# Designing a minibinder against TIM50

The target is TIM50, a subunit of the mitochondrial inner membrane import translocase.

Target sequence: MKGRKCLVLDLDETLVHSSFKILHQADFTIPVEIEGNYHNVYVIKRPGVDQFMKRVGELYEVVVFTASVSKGNYVKDLSQVGRDLKDTIIIDNSPTSYIFHPQHAVPISSWFSDAHDNELLDLIPVLEDLAGSNVQDVSLVLDVTL

Starting binder: PPPPVRIIVAKPSGRVVSFEVPAEDFPDDFFFGSDGFLLLFALARQLKFFLDDDDEDDEEKLRRLLRRFRRRR

Folding the sequences together gives this model.
């Protein structure tokens, strides 16, 4: 833990697209128990997600931050993650999620099905640079790069 | 060995619950293949529906869920 920065990741429309409706191109299906009944969730992986996850897992402490089914905009307050903010990065397709700490965010577009999307792979070099021990405060780097 | 993965779930009230999945609970190629990502996604997805604000048995629910996924390897 000491010496590794923290990467907070969103799942839906950032790393995958998922639906309770059948998606014939789904990469996998997950049974989810809701109120005692099982429902299928059909999932499509964003292009490059396996390479992305492999690489960030080598560089960062990975944290998945999600919200209970109360839908609507939920702010992911990075002060609740339990790591120093200077070492904490968030990737989320919804800017509302990081409104408290926009200087710690790496923006990414919402993804639903575009097989030609390269955004995850394009982020790998950026995340490699941010992981370096010479970066003492990620917000100072991210603030300049937008 | 790969670092542990944390999952944070925000409850409807905004209160958070955090749990840590140690690397030894994942398949050997967790970060190299789809099986590790599938497990992480399945855990996170199920937790969205398991945890509510009035549930005093959160630890029991989390323990049961982790045991279920470890056994299904």
């Amino acid at each position: 833990m000491k010496g590794r920065k923290c990467l907070v990741l969103d799942l839906d429309e950032t790393l995958v697209h998922s639906s309770f409706k059948i998606l014939h191109q789904a990469d996998f299906t997950i049974p989810v128990e809701i109120e005692g009944n099982y429902h299928n969730v059909y999932v499509i992986k964003r292009p490059g997600v396996d390479q992305f996850m492999k690489r960030v897992g080598e560089l960062y402490e990975v944290v998945v931050f999600t919200a209970s089914v109360s839908k609507g905009n939920y702010v992911k307050d990075l002060s609740q993650v339990g790591r120093d903010l200077k070492d904490t990065i968030i990737i989320d397709n919804s800017p509302t999620s990081y409104i408290f700490h926009p200087q710690h965010a790496v923006p990414i577009s919402s993804w639903f099905s575009d097989a030609h999307d390269n955004e995850l792979l394009d982020l790998i070099p950026v995340l490699e640079d941010l992981a370096g021990s010479n970066v003492q405060d990620v917000s100072l780097v991210l603030d300049v790069t937008l | 060995p790969p670092p542990p993965v944390r999952i944070i779930v925000a409850k409807p009230s905004g209160r958070v619950v955090s749990f840590e999945v140690p690397a030894e609970d994942f398949p050997d190629d967790f970060f190299f293949g789809s099986d590790g990502f599938l497990l992480l996604f399945a855990l996170a997805r199920q937790l969205k529906f398991f945890l509510d604000d009035d549930d005093e048995d959160d630890e029991e629910k989390l323990r049961r869920l982790l045991r279920r996924f470890r056994r299904r390897r």

All structures and binding outcomes here are computed predictions, and none has been measured.

## P3N and I7R

What would you expect if P3N and I7R were applied to the starting binder, our reference? Expect much weaker predicted binding. Originally, binder loop residue P3 rests on target R4, and I7, in the first strand, grazes target V64. The variant has no reliable modelled placement, so any explanation is tentative: arginine may fit poorly beside that hydrophobic valine.

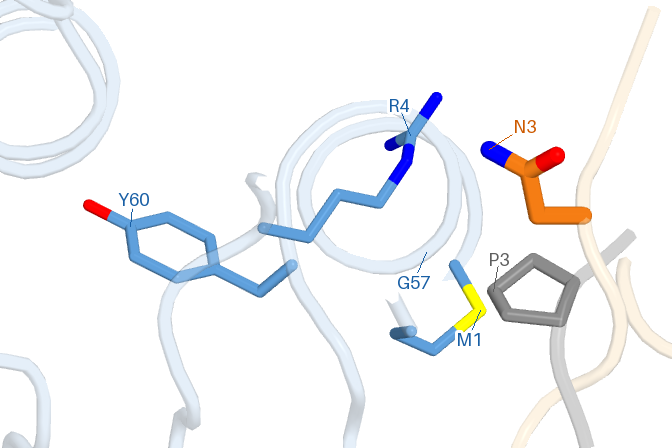
Close-up of P3N near target M1, R4, G57 and Y60, with the old side chain gray, the new one orange and target residues blue. Dashes in these pictures mark polar contacts in a single prediction; some don't hold up in repeat predictions, and the text doesn't count them.

## R6E, A44R, F49L and F50V

Do R6E, A44R, F49L and F50V give better affinity than the reference? No, predicted affinity is poorer. In the binder's first strand, R6E trades a salt bridge with target E61 for one with R83, leaving glutamate near E61's like charge. In the first helix, R44 gains a salt bridge to target D12, but L49 loses target F20 and V69, and V50 lets go of E33. The losses apparently outweigh the gains.

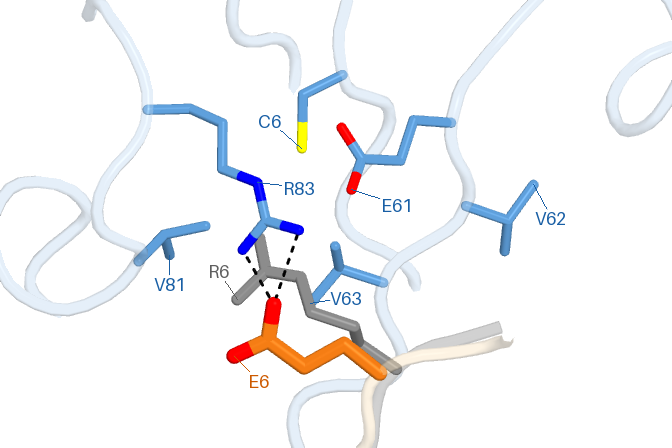
R6E beside target C6, E61, V62, V63, V81 and R83.

## R45P and F49L

Do R45P and F49L improve binding, or are they a liability? They are a large predicted liability. Binder R45 forms a salt bridge with target D12 and a hydrogen bond with S18. Proline supplies neither and may distort the helix. Binder L49 only brushes target I34, whereas phenylalanine covers F20, V32, I34 and V69.

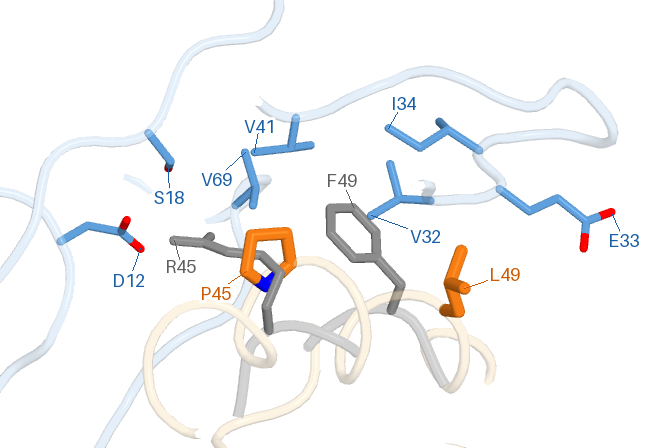
R45P and F49L among target D12, S18, V32, E33, I34, V41 and V69.

## A10R and F49R

True or false: A10R and F49R would boost affinity. False; predicted affinity goes down. Binder R10 keeps the strand's backbone bonds to target T66 and S68, exchanging contact with Y74 for hydrogen bonds to the N73 and V75 backbone. Binder R49 all but leaves the hydrophobic patch that phenylalanine covers, plausibly because a charged group suits it poorly.

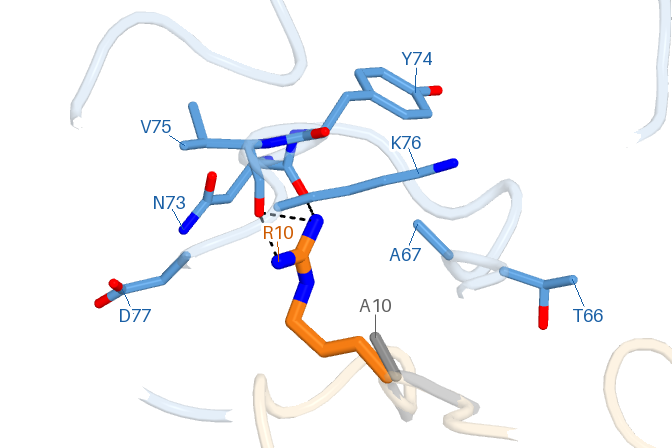
A10R beside target T66, A67, N73, Y74, V75, K76 and D77.

## L40I and A42E

How do L40I and A42E affect recognition of the target? Modelled recognition suffers. Both lie in the binder's first helix. I40 makes only glancing contact with target V64, where leucine sits snugly. E42 still meets target I30 but brings a charge to a nonpolar neighbour, and binder L38 loses its own contact with I30. Either substitution could be responsible.

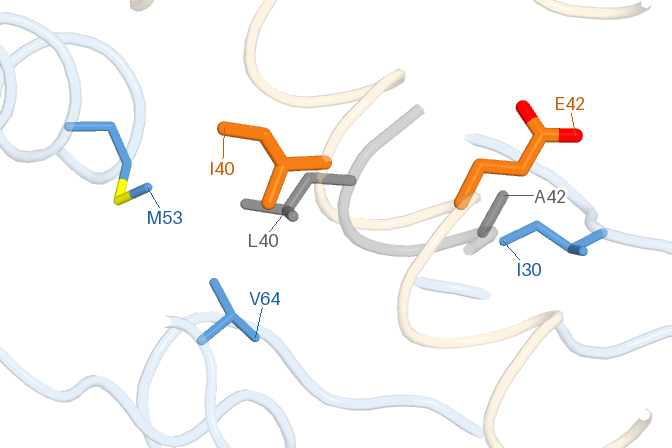
L40I and A42E with target I30, M53 and V64.

## G14D and Q46A

What should we expect from G14D and Q46A? Weaker binding, according to the prediction. In the binder's second strand, D14 keeps the backbone bond to target Y74 and adds a salt bridge with K71. In the first helix, A46 gives up glutamine's packing on target V32 and E33 and its hydrogen bond to the E33 backbone. Alanine's short reach may cost more than the bridge returns.

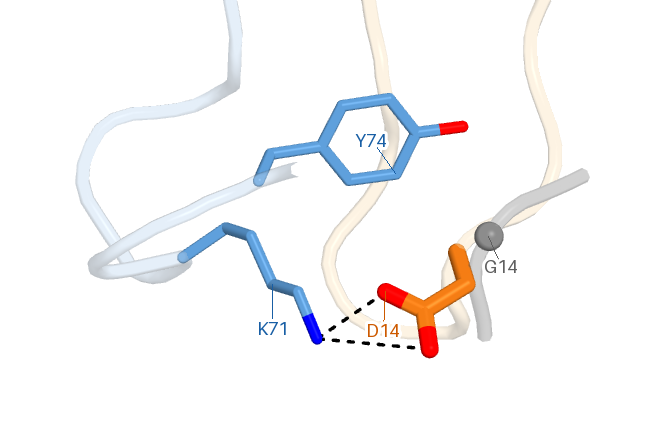
G14D beside target K71 and Y74.

## P3L, V5I, I7K and I8M

Do P3L, V5I, I7K and I8M raise affinity above the reference? No, computed affinity is far poorer. In the reference, binder P3 touches target R4, V5 and I7 skim V62 and V64, and I8 lies against V63, F65 and V81 while pairing with the target's backbone. The variant cannot be placed with confidence. A positive charge at binder position 7 again accompanies a steep drop, though again with other substitutions.

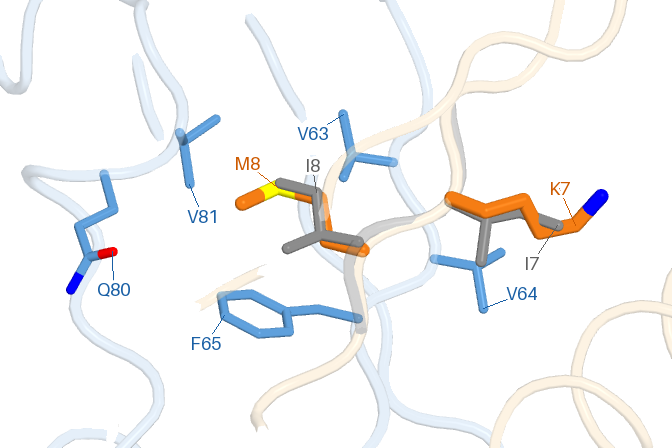
I7K and I8M near target V63, V64, F65, Q80 and V81.

## I8L, A10I, S34P and F41L

Are I8L, A10I, S34P and F41L a help or a liability? They greatly improve predicted binding, and this variant becomes the reference. Binder L8 preserves isoleucine's contacts. I10 keeps the backbone pairing and reaches further than alanine, adding target F65 and K71 to A67 and Y74.

In the binder's first helix, P34 replaces a hydrogen bond to target K45 with packing on D50. L41 retains target L11 and V16 and swaps I30 and V43 for F28. Fuller packing along the strand and a better-seated helix are plausible reasons, but no substitution can be credited alone.

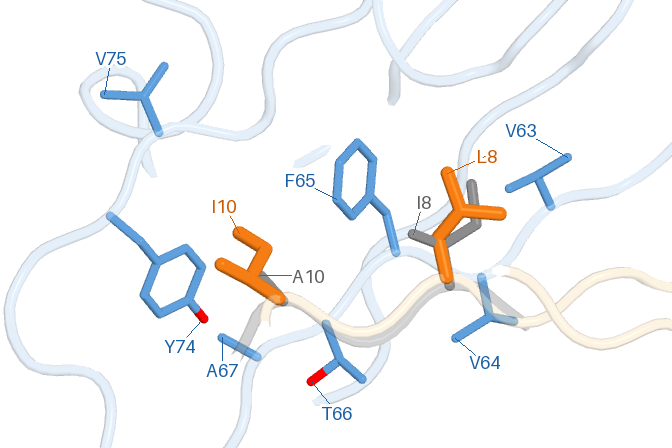
I8L and A10I against target V63, V64, F65, T66, A67, Y74 and V75.

## R6W, F32H, K48Q and F49L

True or false: R6W, F32H, K48Q and F49L would strengthen binding. False; predicted affinity falls sharply. Binder W6 keeps the strand pairing but forfeits the salt bridge to target E61. In the loop before the first helix, H32 loses phenylalanine's packing on target M53, G57 and V62. Binder Q48 hydrogen-bonds to target D12 and T66 but carries no charge and packs less broadly. L49 holds its hydrophobic patch this time, so the contacts point toward the other substitutions.

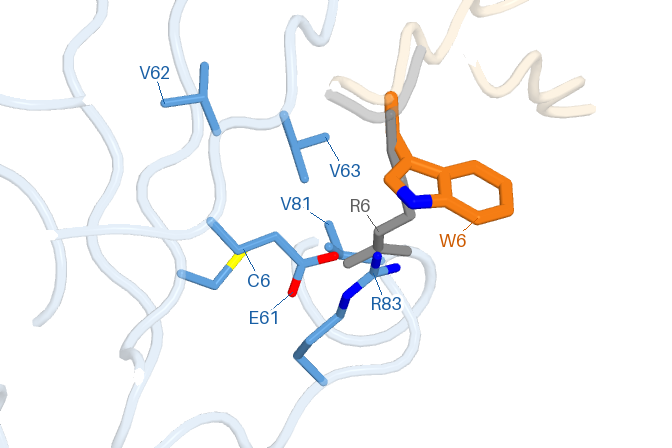
R6W beside target C6, E61, V62, V63, V81 and R83.

## A42N and E59Q

What do A42N and E59Q do to recognition? It is predicted to suffer. Binder N42 presses more closely on target I30 than alanine does, while position 59, in the second helix, stays clear of the target. Binder P12 also slips off target S68 and S70. As with glutamate at position 42, a polar group against isoleucine may be unfavorable.

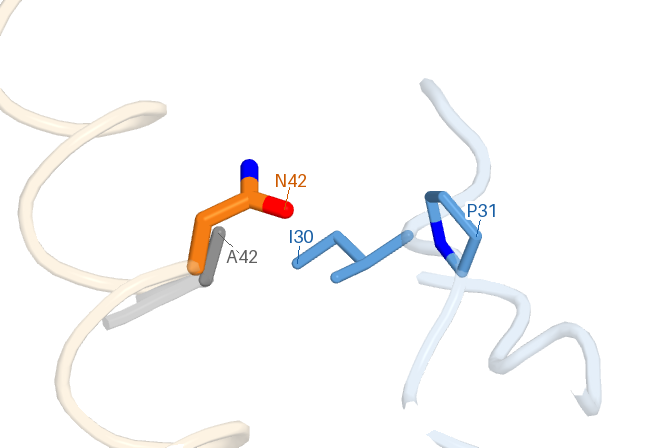
A42N beside target I30 and P31.

## P4K and V9I

What would you expect from P4K and V9I? Likely weaker binding, the prediction says. Binder loop position 4 remains marginal, with lysine brushing target E61 and V62. In the strand, position 9 shifts from target A67 to S68, while binder I10 loses target K71. These small rearrangements do not clearly explain the decline.

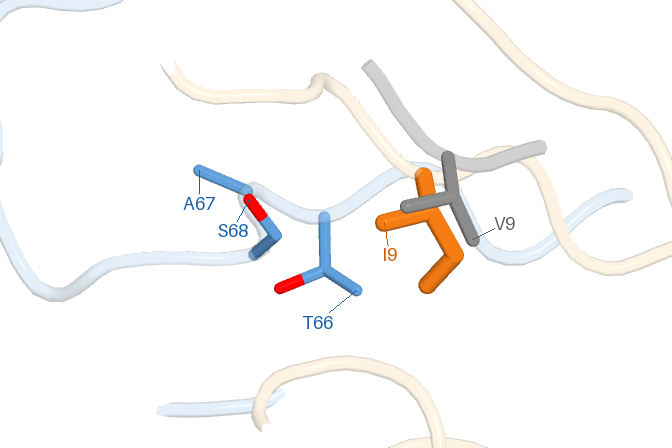
V9I beside target T66, A67 and S68.

## L8I and K48Y

Do L8I and K48Y give better affinity than the reference? No, modelled affinity is much poorer. Binder I8 makes the same contacts as leucine. Binder Y48 retains only target A67, losing lysine's packing on T66 and V69 and the backbone bond to V69. That makes the bulky ring the likelier cause, though it is not tried alone.

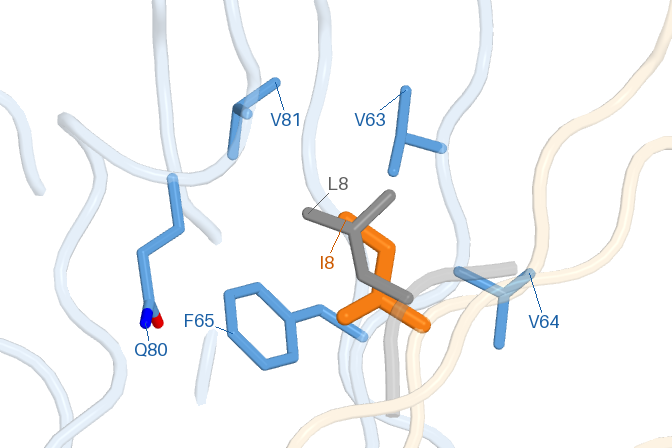
L8I against target V63, V64, F65, Q80 and V81.

## L38D and R70K

Do L38D and R70K help binding or hinder it? They hinder it severely in the prediction. Binder L38, in the first helix, lies against target F28. Aspartate keeps that contact and forms a salt bridge with target K45, but it also approaches the negative D50. Binder position 70 makes no lasting contact either way, so a charge caught between an aromatic ring and another acid seems the likelier problem.

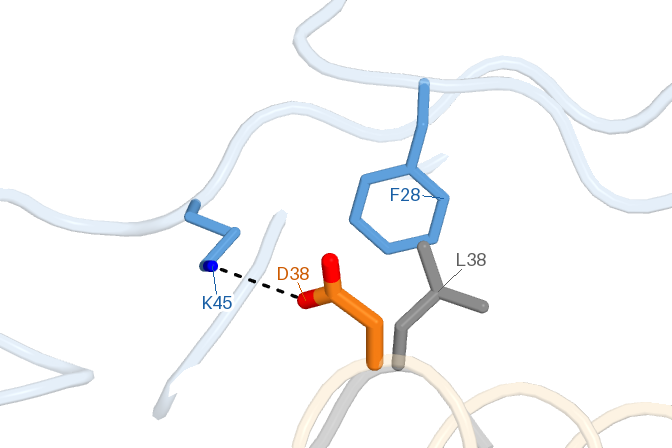
L38D with target F28 and K45.

## I10E and K48R

True or false: I10E and K48R would boost affinity. False; predicted affinity stays about level, and the reference is kept. Binder E10 loses packing on target F65 and Y74 but preserves the backbone pairing and gains a salt bridge with K71. Binder R48 keeps lysine's contacts and adds hydrogen bonds to target T66 and the A67 backbone. Both may be tolerated, or one may offset the other.

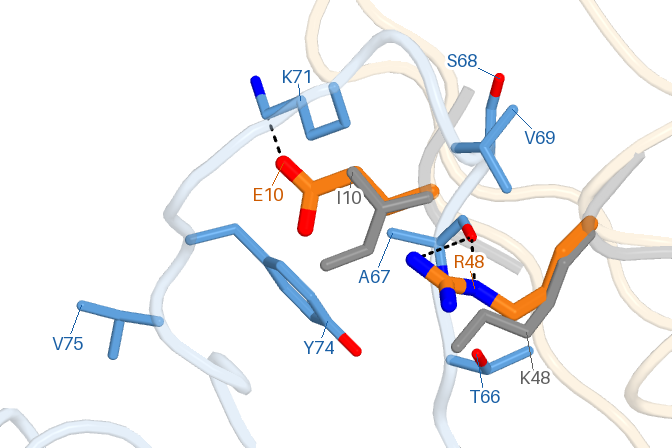
I10E and K48R among target T66, A67, S68, V69, K71, Y74 and V75.

## V5P, V9S, L40M and F50Y

How do V5P, V9S, L40M and F50Y affect recognition? Computed recognition declines. Binder P5 still touches target V62, S9 exchanges packing on A67 for a hydrogen bond to T66, and M40 reaches L11 as well as V64. Binder Y50 leaves target E33, and P3 loses target R4 and E61. With gains and losses so mixed, no single cause stands out.

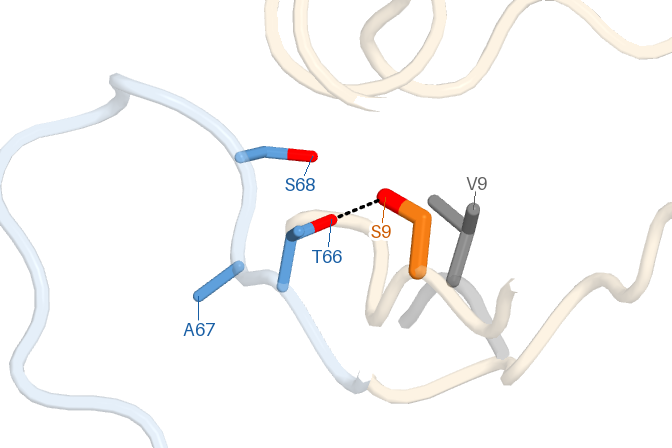
V9S beside target T66, A67 and S68.

## L41V and D52A

What should we expect from L41V and D52A? Stronger predicted binding, making this variant the new reference. Binder V41 gives up target L11 and V16, keeps F28 and picks up I30. In the loop after the first helix, binder A52 makes a backbone hydrogen bond to target S70, where aspartate has no stable contact. A smaller residue at 41 may let the helix settle, or the loop may fit better without its charge.

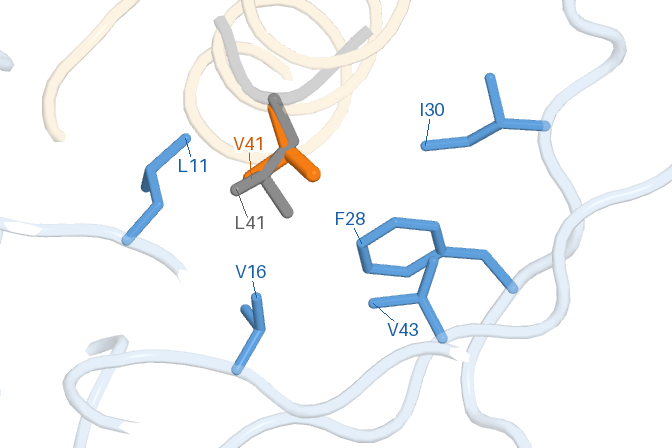
L41V among target L11, V16, F28, I30 and V43.

## K11E, V16F, F37Y and R68Y

Do K11E, V16F, F37Y and R68Y improve on the reference's affinity? No, predicted affinity is far lower. Binder position 11 stays peripheral, and F16, in the second strand, loses target F65. Binder Y37 gains a hydrogen bond to target D50 but loses L15, bringing a hydroxyl into a largely hydrophobic site. In the second helix, Y68 gives up arginine's salt bridge with target E33 and its contact with Y38. These losses probably add up.

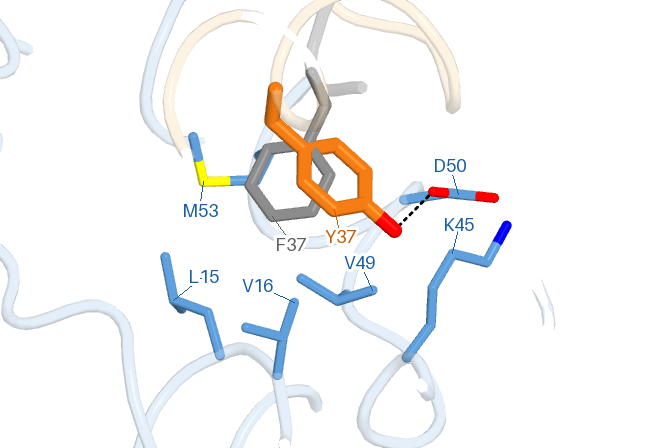
F37Y among target L15, V16, K45, V49, D50 and M53.

## L8I, F32L, L40W and K48E

Are L8I, F32L, L40W and K48E an improvement or a liability? A large liability, by the prediction. Binder I8 again keeps its contacts. W40 spreads over target M53, V62, V63 and V64, while L32 loses M53, G57 and V62, perhaps crowded out by the tryptophan. In this reference, binder K48 forms a salt bridge with target D12, which a negative glutamate cannot make.

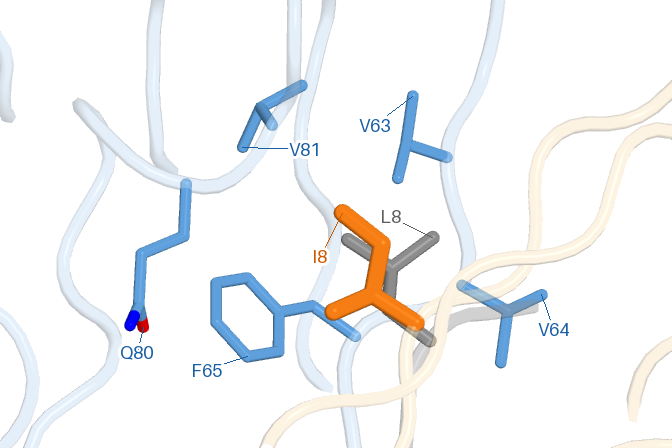
L8I with target V63, V64, F65, Q80 and V81.

## What TIM50 wants from a binder

The best design carries I8L, A10I, S34P, F41V (by way of leucine) and D52A. Its modelled interface is confident, and it is predicted to bind far better than the starting binder.

Final binder: PPPPVRILVIKPSGRVVSFEVPAEDFPDDFFFGPDGFLLLVALARQLKFFLADDDEDDEEKLRRLLRRFRRRR

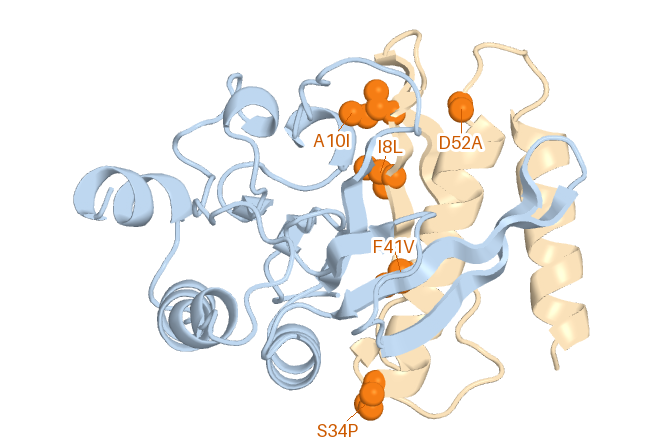
The final complex, with the target pale blue, the binder pale orange and side chains that differ from the start as orange spheres.

Every variant combines substitutions, so individual preferences are inferences. The predictions favor a binder strand that pairs with the target backbone from V64 to S68, with L8 and I10 covering target F65 and its neighbours. Glutamate at binder position 10 is also tolerated when accompanied by R48.

They favor hydrophobic side chains in and just before the first helix: F32 on target M53 and V62, F37 on L15, V16 and V49, L38 on F28, L40 on V64, and F49 on F20, V32, I34 and V69. The best design keeps binder positions 41 and 42 small and nonpolar beside target I30, with proline at 34 and alanine at 52.

Around that core, the predictions favor positive side chains facing the target's acids: binder R6 at E61, R45 and K48 at D12, and R68 at E33. Binder Q46 adds a hydrogen bond to the target E33 backbone.

They disfavor removing those positive charges, replacing the phenylalanines at binder positions 32, 37 and 49, putting proline at 45, and placing charged or polar groups at 7, 38 or 42. A new salt bridge is no guarantee of better predicted binding, especially when existing packing is lost along the way.